# Designing an antibody Fv against a mycobacterial ester cyclase

Target, an ester cyclase from Mycobacteriaceae: MASTRAELEDLYRRYLNACNDHDIDRMSTFYSGAIRVNDSPMPPGAVAEQFAPIFAAFPDWRWEVRGLAIDGDLISLRFEVGGTHLGTFAGVPGTNRRVSIPEFTIYRVEDQLFADVWDLSDMTSLLAQISH

Starting heavy (HC) and light (LC) chains, each numbered sequentially: VH: QVQLVQSGPEVKKPGTSMKISCKASGFTFSEASIQWVRQARGQRLEWIGWILPLIGTTNYAQKFQERVTITRDMSTSTAYMELSSLRSEDTAVYYCAAESIYWPGLAYWGQGTLVTVSS VL: DIQMTQSPSSLSASVGDRVTITCRASQSISNELNWYQQKPGRAPKLLIYAASSLQSGVPSRFSGSGSGTDFTLTISSLQPEDFATYYCQQGYSAPPTFGQGTKLEIK

Backbone model:
């Protein structure tokens, strides 16, 4: 039975709450065992663990939704994401600077789990903001 | 498999320059900093500087600021470190190492390049 | 620059011993302390990052603890392959700095 728009909105709201709580274990429960990230298969634990360095370096890292669209089994997000650079990120020690970048993500949902994630964040801007 | 492969050993005269290459493979070059560390015989590790390959920004330890240049070539995933006005106390093994945006710490190291400065 | 001071400078221990190496920073570095193992003629190997997180592929007998200025690397049951020099390194403030090293000798 296909998920309704309301069910997908609720799924995403619960996932976003886990993300903004920096709850890596809870985030991993939303991923299909066969999840692909940018077309590459990845274990759900590994998908979630990719967030550990950003949460450590930016303890207040937060996803703010700027746009949401749902079409069929796809959830599309436009975010403003950011935080305060307090810990080392990519070898750059904390600068105490506030950063903000755009991020775009598309999720394909299957059986109330994310089966595909396509993500693009402006890492060039992030590194530039913490390097000066 | 992640690798950082450095250019071979060099013997240099005082007052000259040396330039070491560090070719990265097995990870996305733009998702790391490339850092340079040296170690003289029997001495502690000494940090020289880093480059953020994605944007080309560098940072150098004050001790080396006037003599070191770190660069990169994105098309070959290679970082370079050049040290000028060499002195005998610059004799050391020079390492490149990488710190990823995914994991803190210098998780990947090159094999080291011995540079000997002698008259 | 943040100075990192290790203790002891060297020690000898037997296989099976519990070994503790300490590292003190000249100012608070939060938890941004890494530990490296270096064998003669080889590049350093990352053991512990963020004071207590074990690097992938590193045996579980290695552990790290501490925050602020005082940090400890522990080897719970020393093995023959653990003969090496161990370095702490702060990543909190540029320039990153290393301790002077602790040489561990095994009988």
């Amino acid at each position: 039975m296909a998920s309704t728009r309301a069910e997908l909105e609720d799924l995403y709201r619960r996932y976003l709450n886990a993300c903004n709580d920096h709850d890596i274990d809870r985030m991993s429960t939303f991923y299909s065992g066969a999840i692909r990230v940018n077309d590459s298969p990845m274990p759900p634990g590994a998908v979630a663990e990719q967030f550990a360095p950003i949460f450590a370096a930016f303890p207040d890292w937060r996803w703010e939704v700027r746009g949401l669209a749902i079409d069929g089994d796809l959830i599309s997000l436009r975010f403003e994401v950011g935080g305060t650079h307090l810990g080392t990120f990519a070898g750059v020690p904390g600068t105490n600077r506030r950063v903000s970048i755009p991020e775009f993500t598309i999720y394909r949902v299957e059986d109330q789990l994310f089966a595909d994630v396509w993500d693009l964040s402006d890492m060039t801007s992030l590194l530039a903001q913490i390097s000066h | 498999q992640v690798q950082l492969v450095q250019s071979g050993p060099e013997v240099k005269k005082p007052g000259t320059s040396m330039k070491i290459s560090c070719k990265a493979s097995g990870f996305t070059f733009s998702e790391a900093s490339i850092q340079w560390v040296r170690q003289a015989r029997g001495q502690r590790l000494e940090w020289i500087g880093w480059i953020l390959p994605l944007i080309g920004t560098t940072n150098y330890a004050q001790k080396f600021q006037e003599r070191v240049t770190i660069t990169r070539d994105m098309s070959t995933s290679t970082a370079y470190m050049e040290l000028s006005s060499l002195r005998s106390e610059d004799t050391a093994v020079y390492y490149c190492a990488a710190e990823s945006i995914y994991w803190p710490g210098l998780a990947y190291w090159g094999q080291g390049t011995l540079v000997t400065v002698s008259s | 620059d943040i100075q990192m001071t290790q203790s002891p400078s060297s020690l000898s221990a037997s296989v099976g011993d519990r070994v503790t190496i300490t590292c003190r920073a000249s100012q608070s570095i939060s938890n941004e302390l890494n530990w490296y193992q270096q064998k003669p003629g080889r590049a350093p190997k990352l053991l512990i990052y963020a004071a207590s997180s074990l690097q992938s592929g590193v045996p579980s007998r290695f552990s790290g603890s501490g925050s602020g200025t005082d940090f400890t690397l522990t080897i719970s049951s020393l093995q023959p392959e653990d003969f090496a020099t161990y370095y702490c390194q702060q990543g909190y403030s540029a320039p990153p700095t290393f301790g002077q090293g602790t040489k561990l000798e095994i009988k």

All structures and outcomes here are computed predictions, and none has been verified by measurement.

## Trial 1: HC L52N

Will HC L52N let the binder engage the target more strongly?

Prediction: No, far less strongly. HC L52, in CDR-H2, rests against V92 in a target loop. With asparagine, the binder cannot be placed reliably, perhaps because a polar amide makes a poor partner for valine.

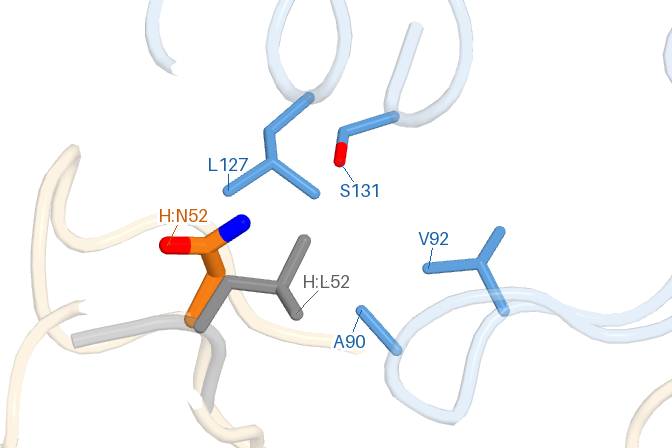
HC L52N beside target A90, V92 and L127, with the old side chain gray, the new one orange and target residues blue. In every panel, a dashed line is a polar contact in that particular model; only those that persist from model to model count as bonds in the text.

## Trial 2: HC L52D

Would HC L52D hurt how this binder sticks to the target?

Prediction: Yes, it is expected to hurt badly. No dependable bound arrangement emerges. Aspartate brings a charge to the spot where leucine meets target V92, and shielding that charge from water is probably costly.

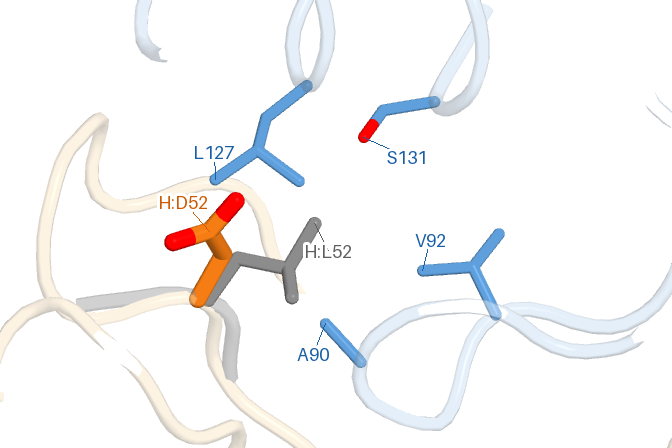
HC L52D, overlaid on the earlier pose, near target V92 and L127.

## Trial 3: HC Q35S + HC L52W

Could HC Q35S + HC L52W weaken the interaction with the target?

Prediction: Yes, the pair likely weakens it greatly. HC Q35, in CDR-H1, only grazes target G91, while HC L52 sits against target V92. The variant's placement is uncertain. Tryptophan may be too bulky, but the serine could share the blame.

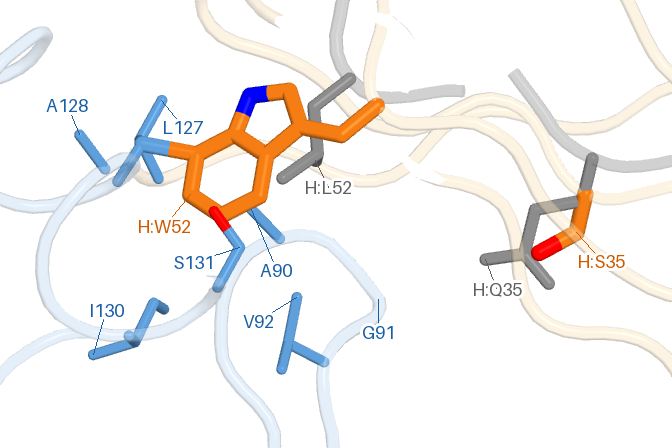
HC Q35S + HC L52W with target G91, V92 and L127.

## Trial 4: HC S33L + HC L52E

Does HC S33L + HC L52E undermine what the working design already does well?

Prediction: Yes, severely, leaving no well-defined complex. HC S33, in CDR-H1, hydrogen-bonds to the backbone of target A90, which a leucine side chain cannot do. Glutamate also puts a charge near target V92. Either change could explain the loss.

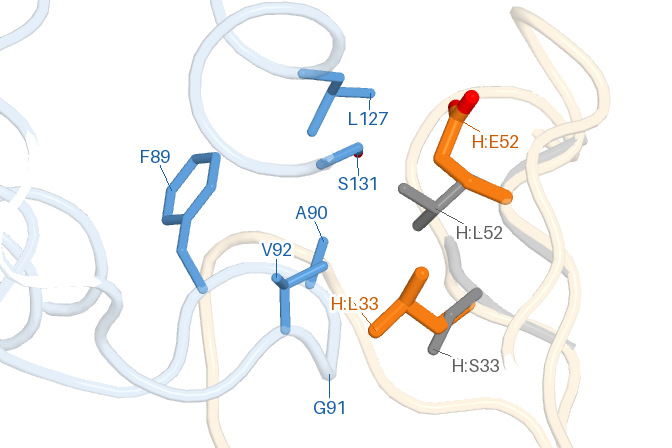
HC S33L + HC L52E, overlaid on the earlier pose, near target A90 and V92.

## Trial 5: HC S33I

After HC S33I, does the binder bind the target more or less avidly?

Prediction: Less avidly, it seems. Isoleucine's contacts cannot be assigned with confidence, but it lacks the hydroxyl that bonds to target A90, and its branched side chain may crowd that loop.

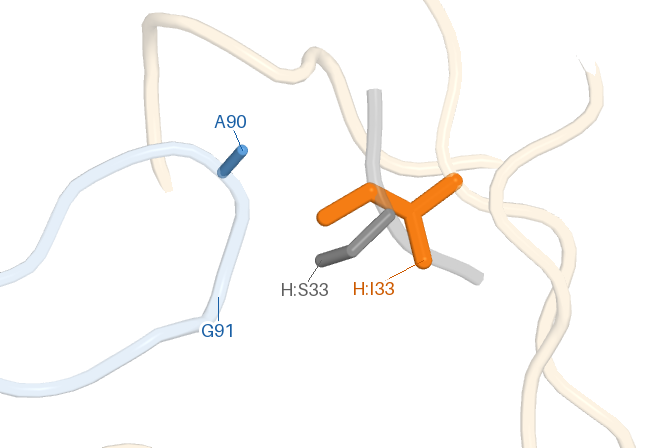
HC S33I beside target A90 and G91.

## Trial 6: HC S33D

Will HC S33D give the binder a stronger hold on the target?

Prediction: No, a much weaker one, with no settled binding position. Polarity alone appears insufficient. Serine can donate a hydrogen bond to the backbone of target A90, whereas charged aspartate can only accept one and may repel a carbonyl oxygen.

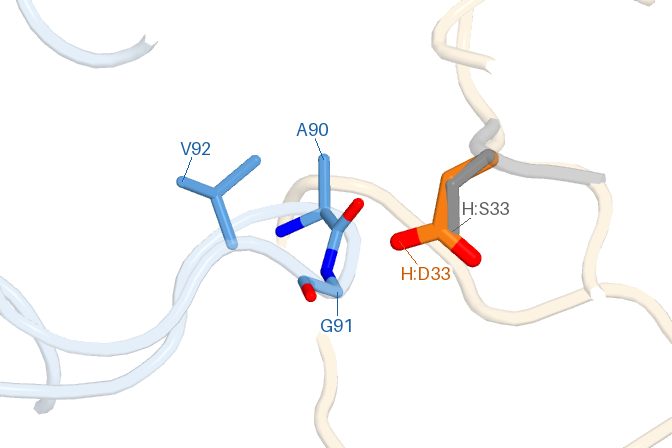
HC S33D, overlaid on the earlier pose, near target A90, G91 and V92.

## Trial 7: LC A94E

Would LC A94E hurt how this binder sticks to the target?

Prediction: No, it should actually help a great deal. In CDR-L3, alanine hardly reaches the target loop residue P93, while glutamate lies against it. The longer side chain plausibly supplies surface for the proline ring, and no salt bridge appears. LC A94E enters the working design.

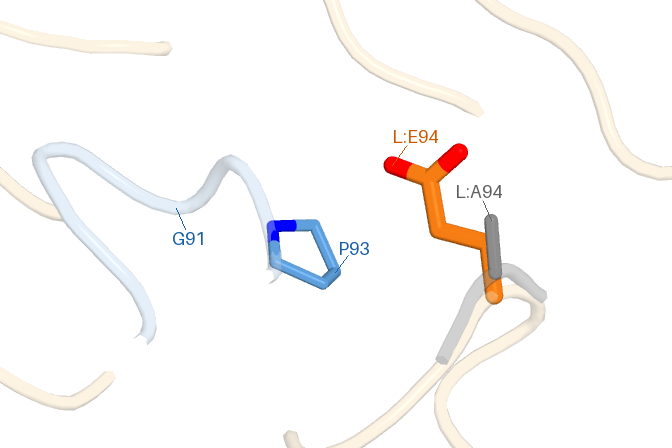
LC A94E beside target G91 and P93.

## Trial 8: HC I101F + HC P104R

Could HC I101F + HC P104R weaken the interaction?

Prediction: Unlikely; together these CDR-H3 substitutions should strengthen it. HC I101 touches target F89 and M123, and the larger phenylalanine extends this hydrophobic contact to A90 and L127. HC P104 only brushes target P53, whereas arginine lies along the helical residues P53 and A56. Elsewhere, HC I55 loses contact with target A128. The gain cannot be assigned to either substitution alone, and both are carried forward.

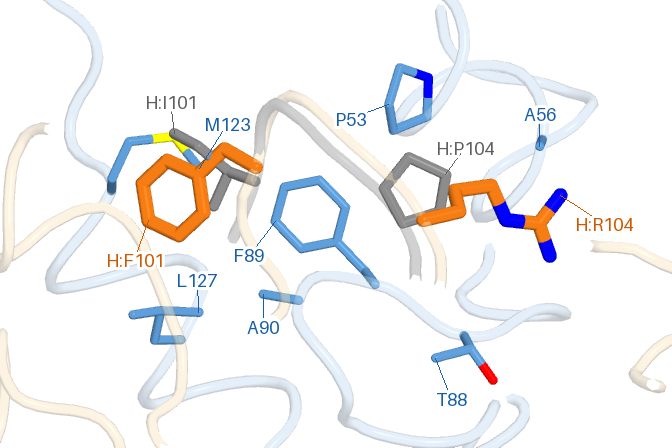
HC I101F + HC P104R with target P53, A56, F89, A90, M123 and L127.

## Trial 9: HC L52M

Does HC L52M undermine the working design's hold on the target?

Prediction: Yes, substantially, and the bound arrangement becomes unclear. Methionine is hydrophobic too, but unbranched and more flexible, which suggests that the fit against target V92 depends on leucine's shape as well as its nonpolar character.

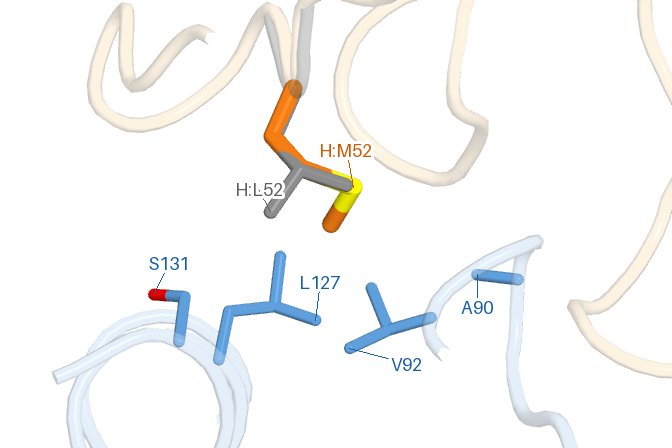
HC L52M, overlaid on the earlier pose, near target V92 and L127.

## Trial 10: HC I55L

After HC I55L, is binding more or less avid?

Prediction: Far less avid, it seems. HC I55, in CDR-H2, leans on T124 and L127 in a target helix. The leucine variant has no trustworthy placement. Since these side chains are isomers, the branch position may matter, though the contacts do not explain so large a drop.

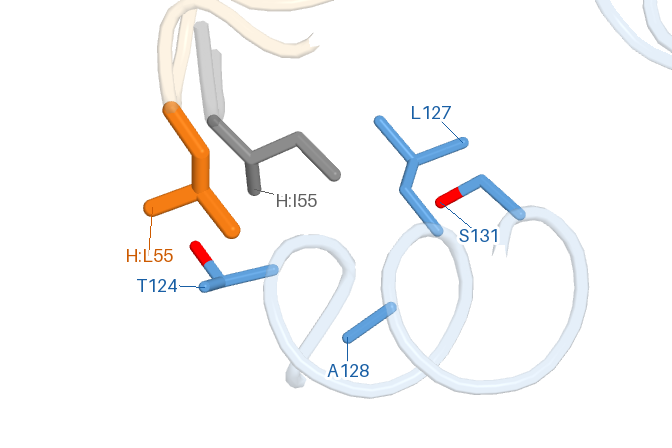
HC I55L, overlaid on the earlier pose, near target T124, L127 and A128.

## Trial 11: HC S33L + HC Y102W

Will HC S33L + HC Y102W let the binder engage more strongly?

Prediction: No, much less strongly, and how it would dock is unresolved. Leucine removes the hydroxyl that bonds to target A90. Tryptophan enlarges the CDR-H3 ring that rests on target Q50, but its own effect cannot be separated out.

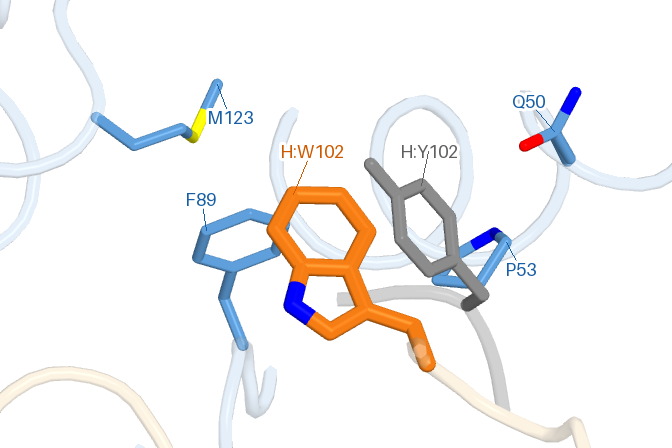
HC Y102W with target Q50, P53, F89 and M123.

## Trial 12: HC I55T + LC E32S

Would HC I55T + LC E32S hurt the binder's grip?

Prediction: Yes, it is expected to suffer heavily, with no reliable complex to inspect. Threonine offers target T124 and L127 less nonpolar surface. LC E32, in CDR-L1, hydrogen-bonds to the side chain and backbone of target T88, and serine may be too short to do so. Either loss could be responsible.

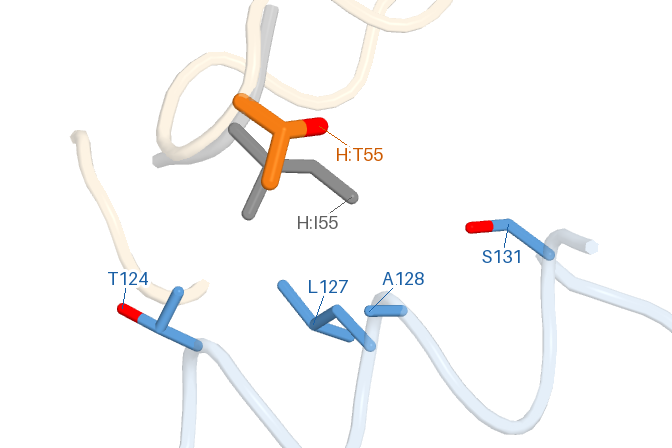
HC I55T, overlaid on the earlier pose, near target T124 and L127.

## Trial 13: HC T57K

Could HC T57K weaken the interaction with the target?

Prediction: Unlikely; it should strengthen it. Threonine at this CDR-H2 position just skims target S131. Lysine settles against S131 and H132, at the target's C-terminal end, and hydrogen-bonds to the H132 backbone. Its extra reach probably helps, and it joins the working design.

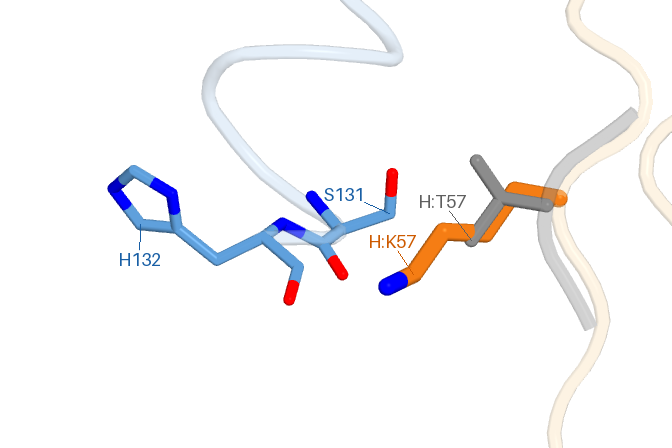
HC T57K beside target S131 and H132.

## Trial 14: HC K57E

Does HC K57E undermine what the working design does well?

Prediction: No, it roughly keeps pace. Glutamate still touches target H132 but gives up the hydrogen bond and the contact with target S131. Since even a charge reversal changes little, reaching H132 may matter more than charge or that bond. The working design keeps lysine.

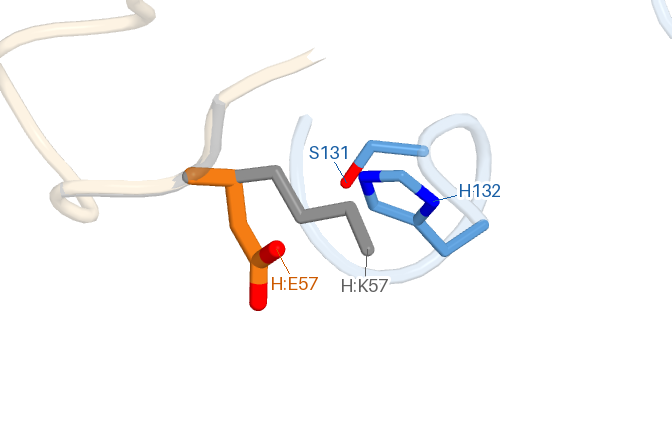
HC K57E beside target S131 and H132.

## Trial 15: HC F101L

After HC F101L, does the binder bind more or less avidly?

Prediction: Less avidly, it seems. Leucine retains contact with target F89 and M123 but loses A90 and L127, and HC K57 no longer rests against target H132. Phenylalanine's broad ring probably spans this hydrophobic patch better.

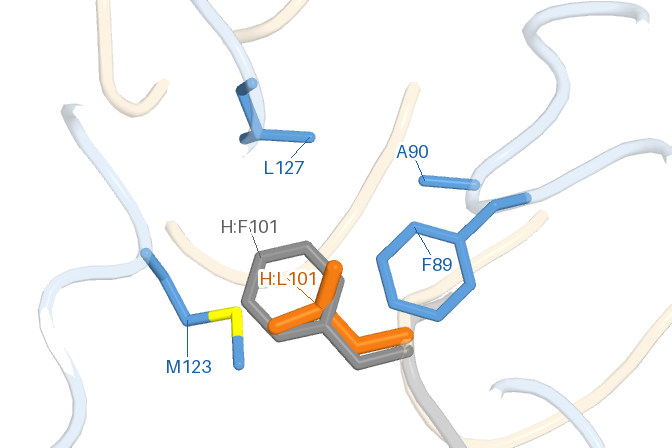
HC F101L with target F89, A90, M123 and L127.

## Trial 16: HC L52F + HC F101Y

Will HC L52F + HC F101Y let the binder engage the target more strongly?

Prediction: No, far less strongly, with the new contacts left uncertain. Phenylalanine may crowd target V92, and tyrosine adds a hydroxyl near nonpolar target F89 and M123. Earlier trials cast suspicion on HC L52F, but neither substitution is tested alone.

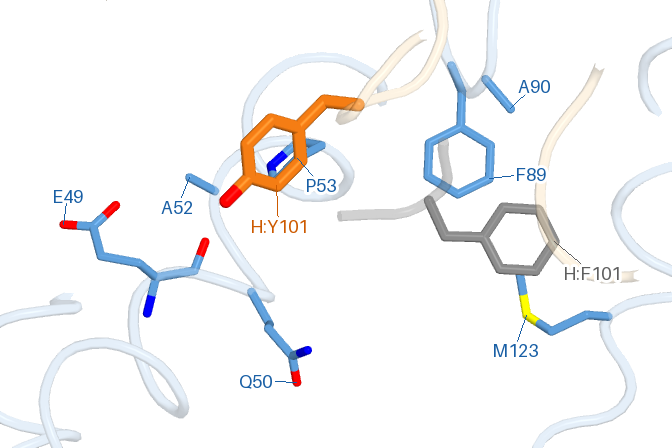
HC F101Y, overlaid on the earlier pose, near target Q50, P53, F89 and M123.

## Which design comes out best?

The working design from trial 13 does, carrying HC T57K + HC I101F + HC P104R + LC A94E. It is predicted to be far better than the start, and its interface is modelled with confidence.

Final sequences: VH: QVQLVQSGPEVKKPGTSMKISCKASGFTFSEASIQWVRQARGQRLEWIGWILPLIGKTNYAQKFQERVTITRDMSTSTAYMELSSLRSEDTAVYYCAAESFYWRGLAYWGQGTLVTVSS VL: DIQMTQSPSSLSASVGDRVTITCRASQSISNELNWYQQKPGRAPKLLIYAASSLQSGVPSRFSGSGSGTDFTLTISSLQPEDFATYYCQQGYSEPPTFGQGTKLEIK

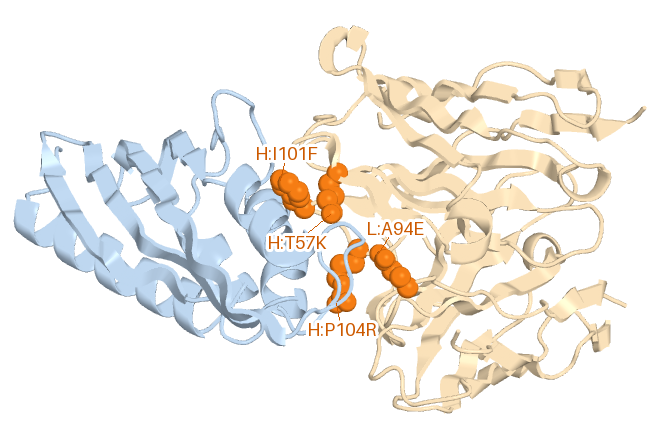
The whole final complex, with the target pale blue, the binder pale orange and side chains that differ from the start as orange spheres.

## What does this target want from a binder?

The predictions favor a close fit along the target loop from T88 to P93. Hydrogen bonds come from LC E32 and the LC G91 backbone to target T88, and from the small hydroxyl side chain of HC S33 to target A90. HC E99 covers target A90 and G91, hydrophobic HC W50 and HC L52 meet target V92, and the longer side chain of LC E94 reaches target P93.

On the target helix bearing M123, T124 and L127, they favor nonpolar HC L54 and HC I55, with aromatic HC F101 bridging to the loop. HC Y102 meets target Q50, and HC R104 meets target P53 and A56, though neither contribution is isolated. HC position 57 appears to want a side chain long enough to reach target H132, of either charge.

The predictions argue against replacing HC L52, even with methionine, putting a bulky or acidic residue in place of HC S33, swapping HC I55 for leucine, or shrinking HC F101. They favor preserving these close fits while extending side chains that only just reach the target.